# Reading a minibinder's interface with a PP-loop ATPase

The target is a putative ATPase of the PP-loop superfamily from Synergistales, and the sequence shown may be a single domain. Its binding site spans helices and loops that mix hydrophobic, polar and charged side chains.

Target sequence: MICFYLVMRMVFLPEQIKHAVGEAVCAYSMIEDGDNVLVGLSGGKDSTLLLLALKHLQQVSPTKFSITALTVDPTGGNFDALELRDFCKSLDIPHIYYPYPIFEIIKLRNESSPCSFCANMRRGILSGIAHEKGFAKLALGHHLTDAIVTLMLNMFYSGRFHTLQPKTWQSRTQTWVIRPLIYLPEKEILSAASLVKIPLSSPKCPYGDNTKRKFMKELLNEITKEAPQGEYSALTALKRALWTTSH

Starting binder: MEDLIKVFLPDLYAELSEEHKAKLDTPEFEAIFDEFMEDLDAADELMDEILQEEVYDKYKAKMKAFLFA

In silico complex, binder last:
Amino acid sequence: MICFYLVMRMVFLPEQIKHAVGEAVCAYSMIEDGDNVLVGLSGGKDSTLLLLALKHLQQVSPTKFSITALTVDPTGGNFDALELRDFCKSLDIPHIYYPYPIFEIIKLRNESSPCSFCANMRRGILSGIAHEKGFAKLALGHHLTDAIVTLMLNMFYSGRFHTLQPKTWQSRTQTWVIRPLIYLPEKEILSAASLVKIPLSSPKCPYGDNTKRKFMKELLNEITKEAPQGEYSALTALKRALWTTSH
Amino acid sequence: MEDLIKVFLPDLYAELSEEHKAKLDTPEFEAIFDEFMEDLDAADELMDEILQEEVYDKYKAKMKAFLFA
């Protein structure tokens, strides 16, 4: 009877996802005993799979930590977050719904780069709540494909050999940021999301995409046609050159 | 404007007195914030975390120079 309830609450997650997340969290000491972890739950595939992956880790790891999910509603209250709330409840994860009228502010200020403004507002709210409420870690859903695209952008436009870090200190908000999906190509996240039937419920953005990022992602797709293991080769390079495991 | 500074620059916000906060609604401060957003947008387009931190540091200093004068 107790085992039946535990089975109904156990997270189903492909072994590849479990392994990559566990490896990354361990390699960079992303989560420590007693940590309160805040997850940015935007309702897209990345953030929702991140929440599942961390719940699985909480259930199987000897490390004891808590998880709270936070959804920023940029419409200021017009996004129906009930599906995300119910999903978090089914996982026994507290869910914070935070309406803030980001889209209205963009319009009133006539922002020339609304996607950047929106992203910075959402991140600032997440980080501010993480600091204010004493969360040790803010977990974000960036993945390996994001890191590779960012490396390409930094190299060709900024002249920097740098990218997203698996774990980093944000001094402005005094928050540790962790990226537990950082070892996973986007294709693996897409495959996993379709198998586990997670809710994909996010506010519709009325603005366009970043054109430089889109170009680099398309270029990476062409590279992987010629080198099907190219993202995994890039992962090896990132581990050797930019992502040190020393504490 | 106060809410925007609280979100974008919470460390700066924590240093402000009520006298400083009164200056946030001036055309001069709004111009500084608009420059900040322009430079930050350029850094965000590249996802360049180092450049983003440089932009934050530059404009935090510029905002302090105005607000604490």

Nobody has measured binding here; all structures and outcomes are computed predictions. Each design edits the template, meaning the best design so far. The binder has 69 residues, so residues numbered 100 or above always belong to the target.

## 1. p.Asp3Ala

Q: Is p.Asp3Ala predicted to retain less affinity than the starting template?

A: No, it retains about the same. Aspartate and alanine alike only graze target Tyr100 from helix 1, so there seems little to lose. The template stays.

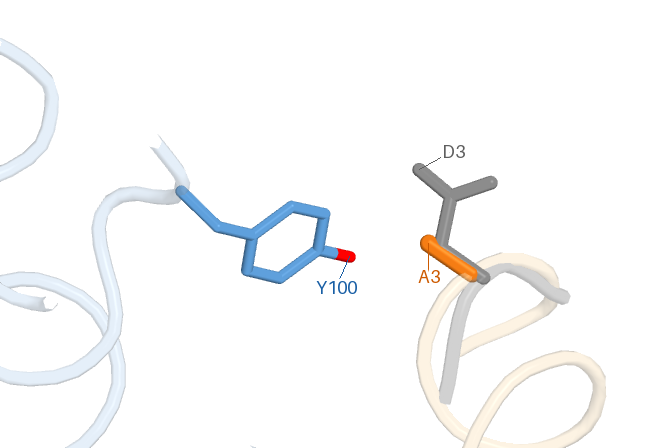
The p.Asp3Ala edit, with the old side chain gray, the new one orange and target Tyr100 blue. Each close-up shows one of several predicted models, with close polar atoms joined by dashes; the text follows the consensus of the predictions, so the two can differ.

## 2. p.Met47Gly

Q: What is the net effect of p.Met47Gly on predicted binding?

A: A net gain, and this design becomes the template. Methionine in this binder loop rests against target Thr150 and Arg213, which glycine only brushes. Binder Asp41 also gains hydrogen bonds with target Ser116 and Phe117, though some other contacts lapse. Glycine may relieve crowding or let the loop bend more favorably.

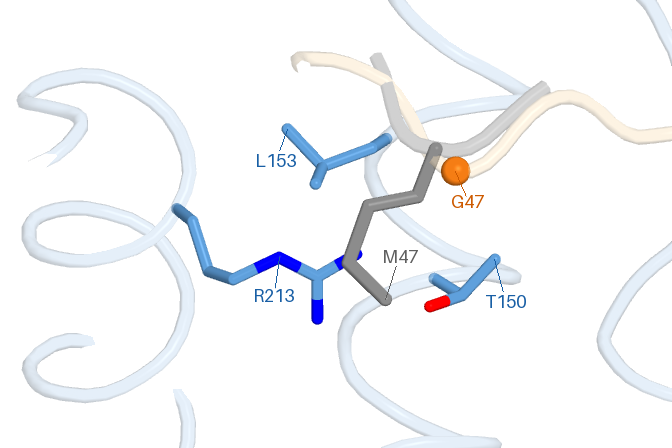
The p.Met47Gly edit beside target Thr150, Leu153 and Arg213.

## 3. p.Leu40Gln and p.Ile50Glu

Q: Does modelled binding rise after p.Leu40Gln and p.Ile50Glu?

A: No, it falls, and neither edit is kept. Position 40 in helix 4 trades packing against target Asn120 for a backbone hydrogen bond. In helix 5, Ile50 lies against target Arg160 and His162; glutamate keeps the histidine contact and forms a salt bridge with the arginine. The new bonds may not repay the cost of stripping water from polar side chains.

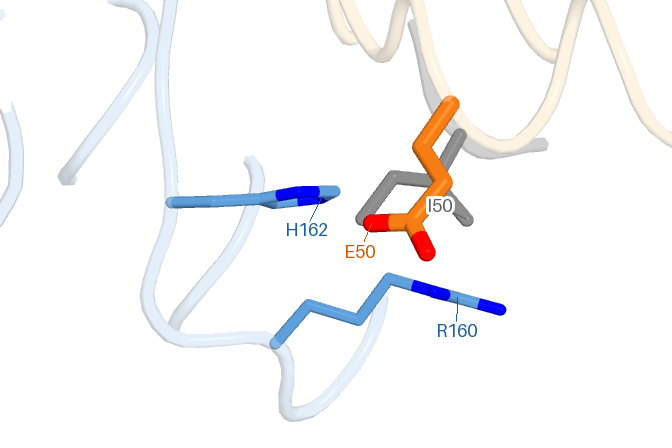
The p.Ile50Glu edit with target Arg160 and His162.

## 4. p.Asp41Asn and p.Leu51Tyr

Q: Would you tag p.Asp41Asn with p.Leu51Tyr as better, worse or a tie?

A: Better, by prediction, and both join the template. Asp41 in helix 4 sits near target Glu111, another negative charge. Asparagine hydrogen-bonds to that glutamate and keeps the contacts with Ser113, Ser116, Phe117 and Asn120. Position 51 only skims target Arg160 either way, so relieved repulsion is the likelier explanation, although neither edit is tested alone.

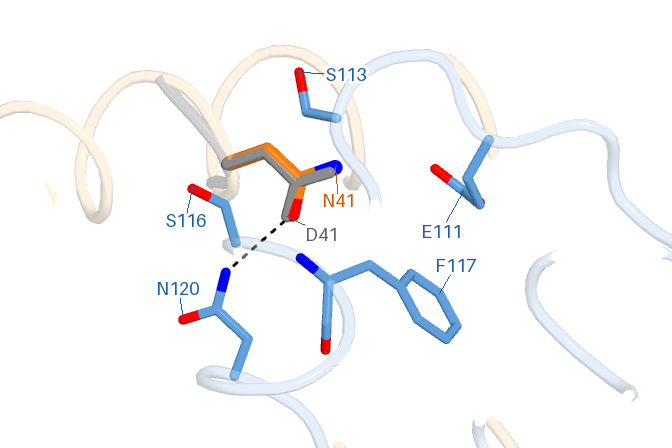
The p.Asp41Asn edit among target Glu111, Ser113, Ser116, Phe117 and Asn120.

## 5. p.Glu45His and p.Asp48Leu

Q: If the template acquires p.Glu45His and p.Asp48Leu, which way is binding expected to move?

A: Sharply downward, so the template stands. Histidine in helix 4 hydrogen-bonds to target Asn210 but loses glutamate's salt bridge with Lys212. Leucine in the loop gives up aspartate's hydrogen bond to target Ser158 and salt bridge with Arg160. These basic target residues probably favor acidic partners.

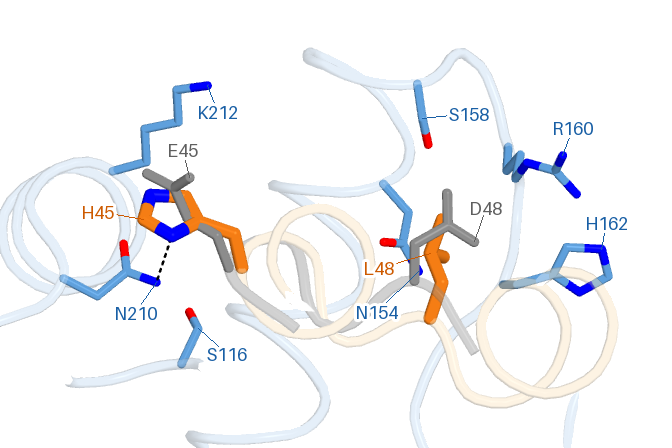
The p.Glu45His and p.Asp48Leu edits near target Asn154, Ser158, Arg160, Asn210 and Lys212.

## 6. p.Asp44Ile and p.Glu49Asp

Q: Does the design with p.Asp44Ile and p.Glu49Asp retain less predicted affinity than the template?

A: Yes, it retains less and is set aside. Isoleucine in helix 4 lies against target Ser116, Ala119 and Asn120 but cannot reproduce aspartate's hydrogen bond to Ser116 or salt bridge with Arg123. The shorter acid at 49 still pairs with target Arg179, but exchanges Leu164 packing for a hydrogen bond to the Gln165 backbone. Either edit could be responsible.

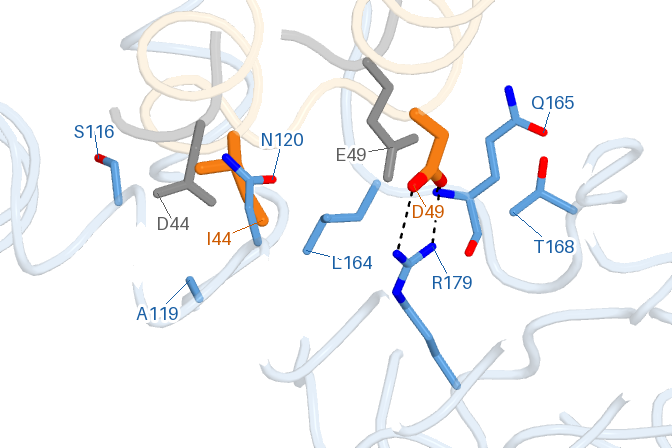
The p.Asp44Ile and p.Glu49Asp edits with target Ser116, Asn120, Leu164, Gln165 and Arg179.

## 7. p.Leu46Phe and p.Lys60Tyr

Q: What is the net effect of p.Leu46Phe with p.Lys60Tyr?

A: Essentially none on computed binding, so the template stays. Phenylalanine at the end of helix 4 keeps leucine's contact with target Tyr157, reaches Lys212 and adds a backbone hydrogen bond with Asn154. Position 60 remains at the fringe of target Arg172. Extra contacts need not improve a design.

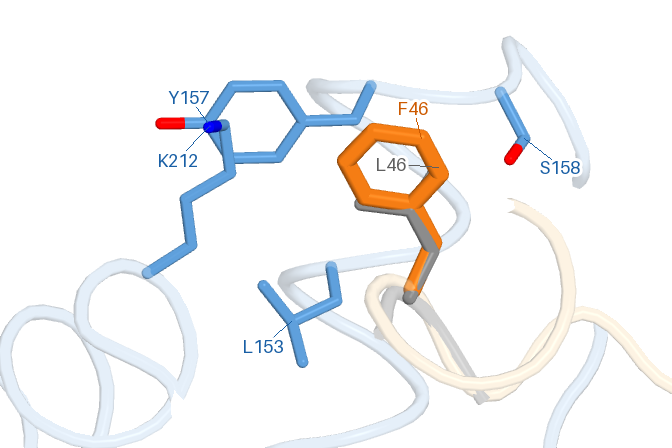
The p.Leu46Phe edit beside target Leu153, Tyr157, Ser158 and Lys212.

## 8. p.Glu45Pro and p.Tyr56Leu

Q: Does predicted binding rise after p.Glu45Pro and p.Tyr56Leu?

A: No, it falls steeply, and both are dropped. Proline loses glutamate's links to target Asn210 and Lys212, and the binder shifts on the target. Leu56 still leans on target Arg172, as tyrosine does. Proline lacks both the charge and a backbone amide hydrogen and may distort helix 4, making it the likelier cause.

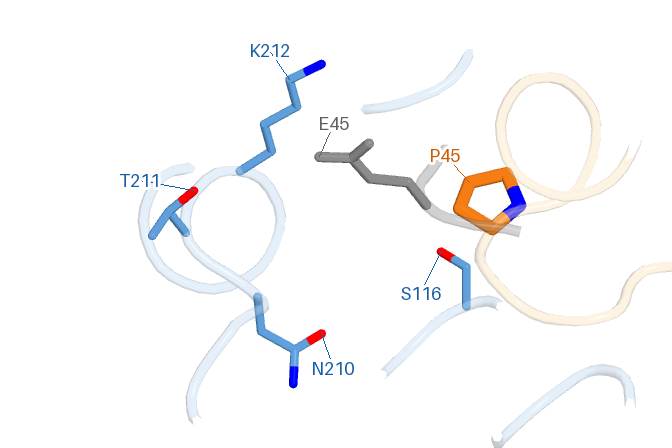
The p.Glu45Pro edit near target Ser116, Asn210, Thr211 and Lys212.

## 9. p.Asp44Ser and p.Glu49Leu

Q: Is p.Asp44Ser with p.Glu49Leu better, worse or a tie?

A: Worse in the prediction, and the template stays. Serine hydrogen-bonds to target Asn120 in place of aspartate's contacts with Ser116 and Arg123. Leucine, at the start of helix 5, touches target His162 and Leu164 but forfeits the Arg179 salt bridge. Removing acids beside these arginines plausibly costs more than the new contacts return.

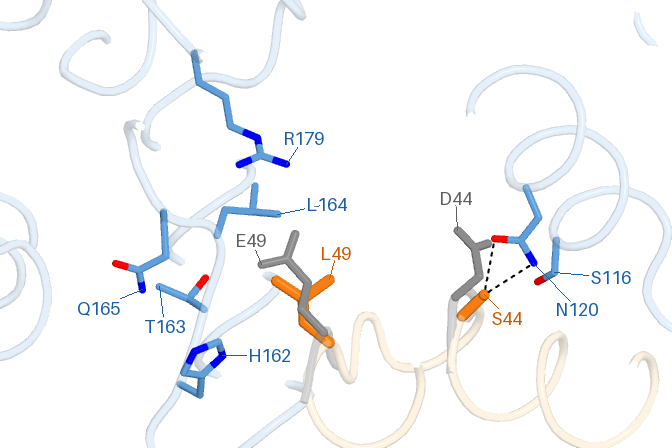
The p.Asp44Ser and p.Glu49Leu edits with target Ser116, Asn120, His162, Leu164 and Arg179.

## 10. p.Asp44Glu and p.Ile50Ala

Q: Suppose the template acquires p.Asp44Glu and p.Ile50Ala: where does modelled binding move?

A: Probably nowhere, and neither edit is kept. Glutamate rests against target Ser116, Ala119 and Asn120, preserving aspartate's charge without its hydrogen bond or salt bridge. Alanine largely withdraws from target Arg160 and His162. Unless the edits offset each other, the particular contacts of Asp44 and Ile50 appear dispensable.

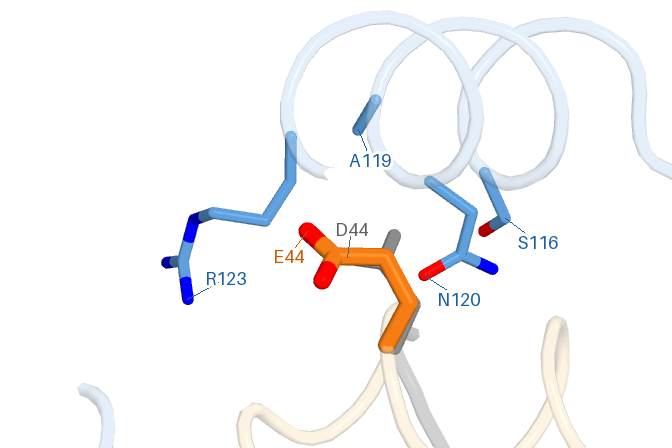
The p.Asp44Glu edit among target Ser116, Ala119, Asn120 and Arg123.

## 11. p.Asn41Thr

Q: Is p.Asn41Thr expected to retain less affinity than the template?

A: Yes, it retains less, so Asn41 stays. Threonine hydrogen-bonds to target Ser113 and Ser116 but loses Glu111, Phe117 and Asn120. This lone edit suggests that neutrality is not enough: asparagine's longer amide side chain seems to reach partners that a short, branched one cannot.

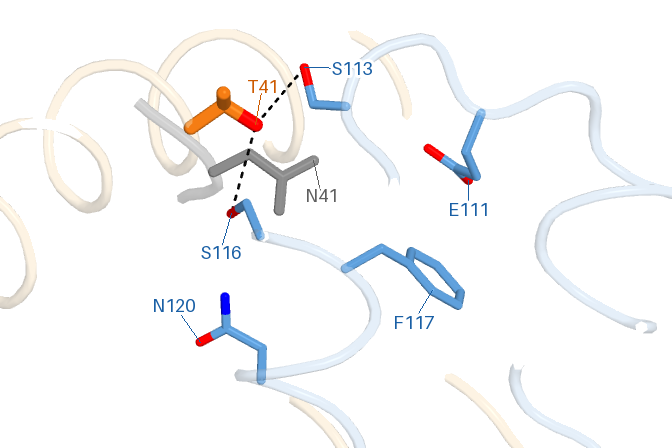
The p.Asn41Thr edit with target Glu111, Ser113, Ser116, Phe117 and Asn120.

## 12. p.Leu4Arg and p.Met37Trp

Q: What net effect do p.Leu4Arg and p.Met37Trp have on predicted binding?

A: A large net loss, and the template stands. Arginine replaces leucine's contact with target Ile105 with a positive charge near Arg109. Tryptophan in helix 4 extends beyond methionine's partner, target Phe117, onto Asn120 and Met121, while binder Val7 and Phe8 lose some contacts there. Repulsion, crowding or both may unsettle helix 1.

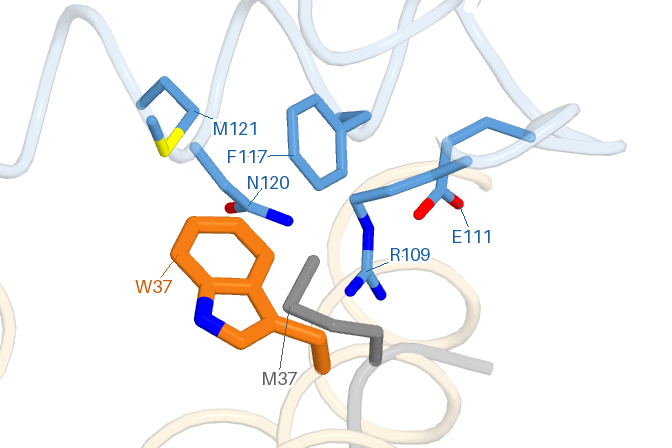
The p.Met37Trp edit near target Arg109, Phe117, Asn120 and Met121.

## 13. p.Pro10His

Q: Does computed binding rise after p.Pro10His?

A: No, it stays about level, and Pro10 remains. Proline in helix 2 scarcely meets target Arg172 and Thr173, whereas histidine settles against His131 and Thr173. Added contact at this edge apparently contributes little.

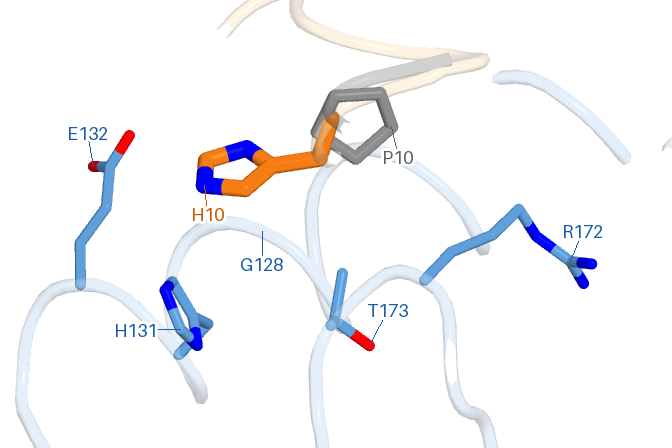
The p.Pro10His edit beside target His131, Arg172 and Thr173.

## 14. p.Leu4Trp and p.Lys60Glu

Q: Which label suits p.Leu4Trp with p.Lys60Glu: better, worse or tie?

A: A predicted tie, leaving the template unchanged. Tryptophan keeps leucine's contact with target Ile105 and adds Arg109. Glutamate in helix 5 forms a salt bridge with target Arg172, which lysine hardly reaches. Binder Phe8 loses target Phe117, but the contacts do not clearly explain the tie.

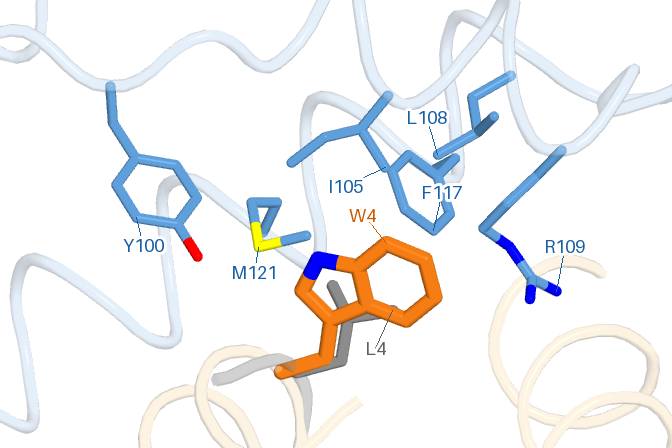
The p.Leu4Trp edit among target Ile105, Arg109, Phe117 and Met121.

## 15. p.Asp44Phe and p.Leu46Phe

Q: With p.Asp44Phe and p.Leu46Phe, in which direction would predicted binding move?

A: Downward, so neither is kept. Phe44 meets target Ser116 and Ala119 without aspartate's polar bonds, and binder Asn41 loses part of its network. Phe46 retains target Tyr157 and adds Lys212. Because Phe46 also appears in the tie of design 7, suspicion falls on the bulky, uncharged ring at 44.

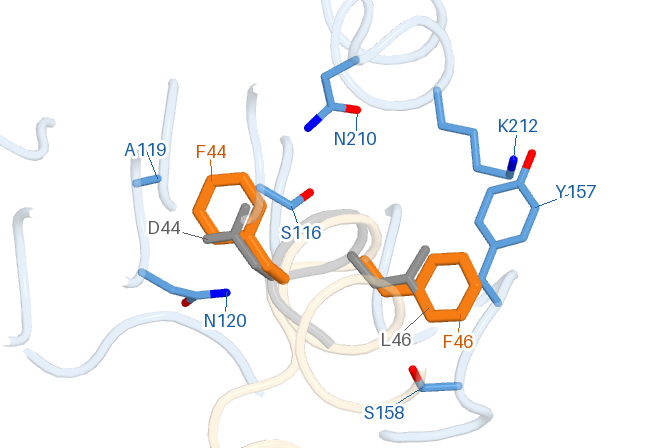
The p.Asp44Phe and p.Leu46Phe edits with target Ser116, Ala119, Tyr157 and Lys212.

## 16. p.Glu54Asp and p.Lys60Gln

Q: Does the design with p.Glu54Asp and p.Lys60Gln retain less modelled affinity?

A: No, it retains about the same, and the template stays. The shorter acid loses the salt bridge with target Arg160, while glutamine gives up lysine's glancing contact with Arg172. Neither helix 5 interaction seems essential.

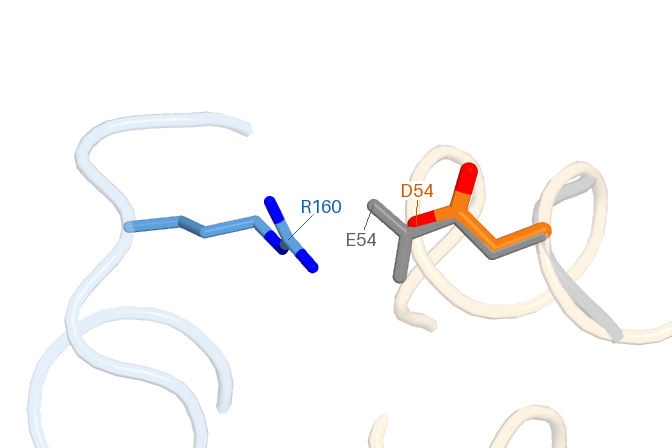
The p.Glu54Asp edit beside target Arg160.

## 17. p.Phe8Leu and p.Tyr56Lys

Q: What is the net effect of p.Phe8Leu with p.Tyr56Lys?

A: A net gain in predicted binding, and both enter the template. Leucine in helix 1 keeps target Asn120 and Met121 but loses Phe117. Lysine, like tyrosine, lies against target Arg172, now with a like charge. These local changes do not explain the gain. New contacts elsewhere may contribute, including binder Asp11's salt bridge with Arg172 and binder Gln52's hydrogen bond to Asn120, but neither edit can be credited alone.

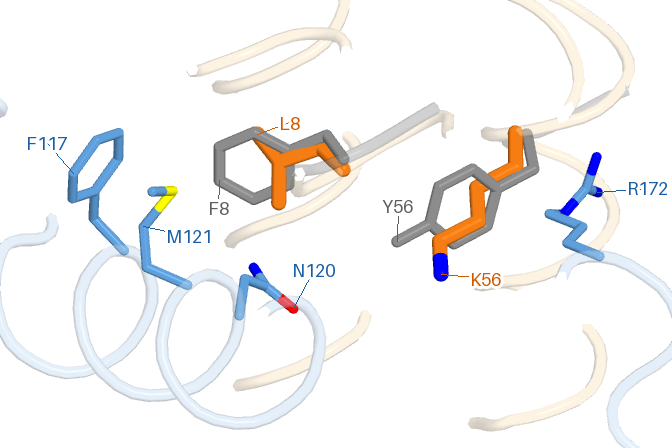
The p.Phe8Leu and p.Tyr56Lys edits with target Phe117, Asn120, Met121 and Arg172.

## What this target wants from a binder

Design 17 is the best overall and is predicted to bind far better than the start. It carries p.Phe8Leu, p.Asp41Asn, p.Met47Gly, p.Leu51Tyr and p.Tyr56Lys.

Final binder: MEDLIKVLLPDLYAELSEEHKAKLDTPEFEAIFDEFMEDLNAADELGDEIYQEEVKDKYKAKMKAFLFA

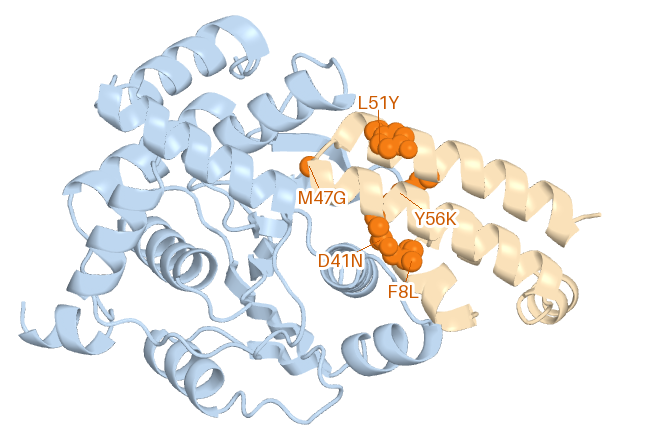
The whole final complex, with the target pale blue, the binder pale orange and side chains that differ from the start as orange spheres.

The predictions favor an interface centered on binder helix 4, the following loop and the start of helix 5. Single edits support glycine over methionine at 47 and asparagine over threonine at 41, where a neutral amide can hydrogen-bond with target Glu111 and Asn120.

Paired edits point less directly to acids at 44, 45, 48 and 49. Either acid appears acceptable at 44, beside target Ser116, while Glu45, Asp48 and Glu49 pair with target Lys212, Arg160 and Arg179, respectively. Moderately sized hydrophobic residues at binder positions 4, 7, 8 and 37 cover the target's Ile105, Phe117, Met121 and Ile125.

The predictions disfavor removing those central acids, especially in the pairs that put histidine or proline at 45. They also disfavor Arg4 combined with Trp37, and Gln40 combined with Glu50. Extra contacts at binder positions 10 and 60 bring no evident predicted gain.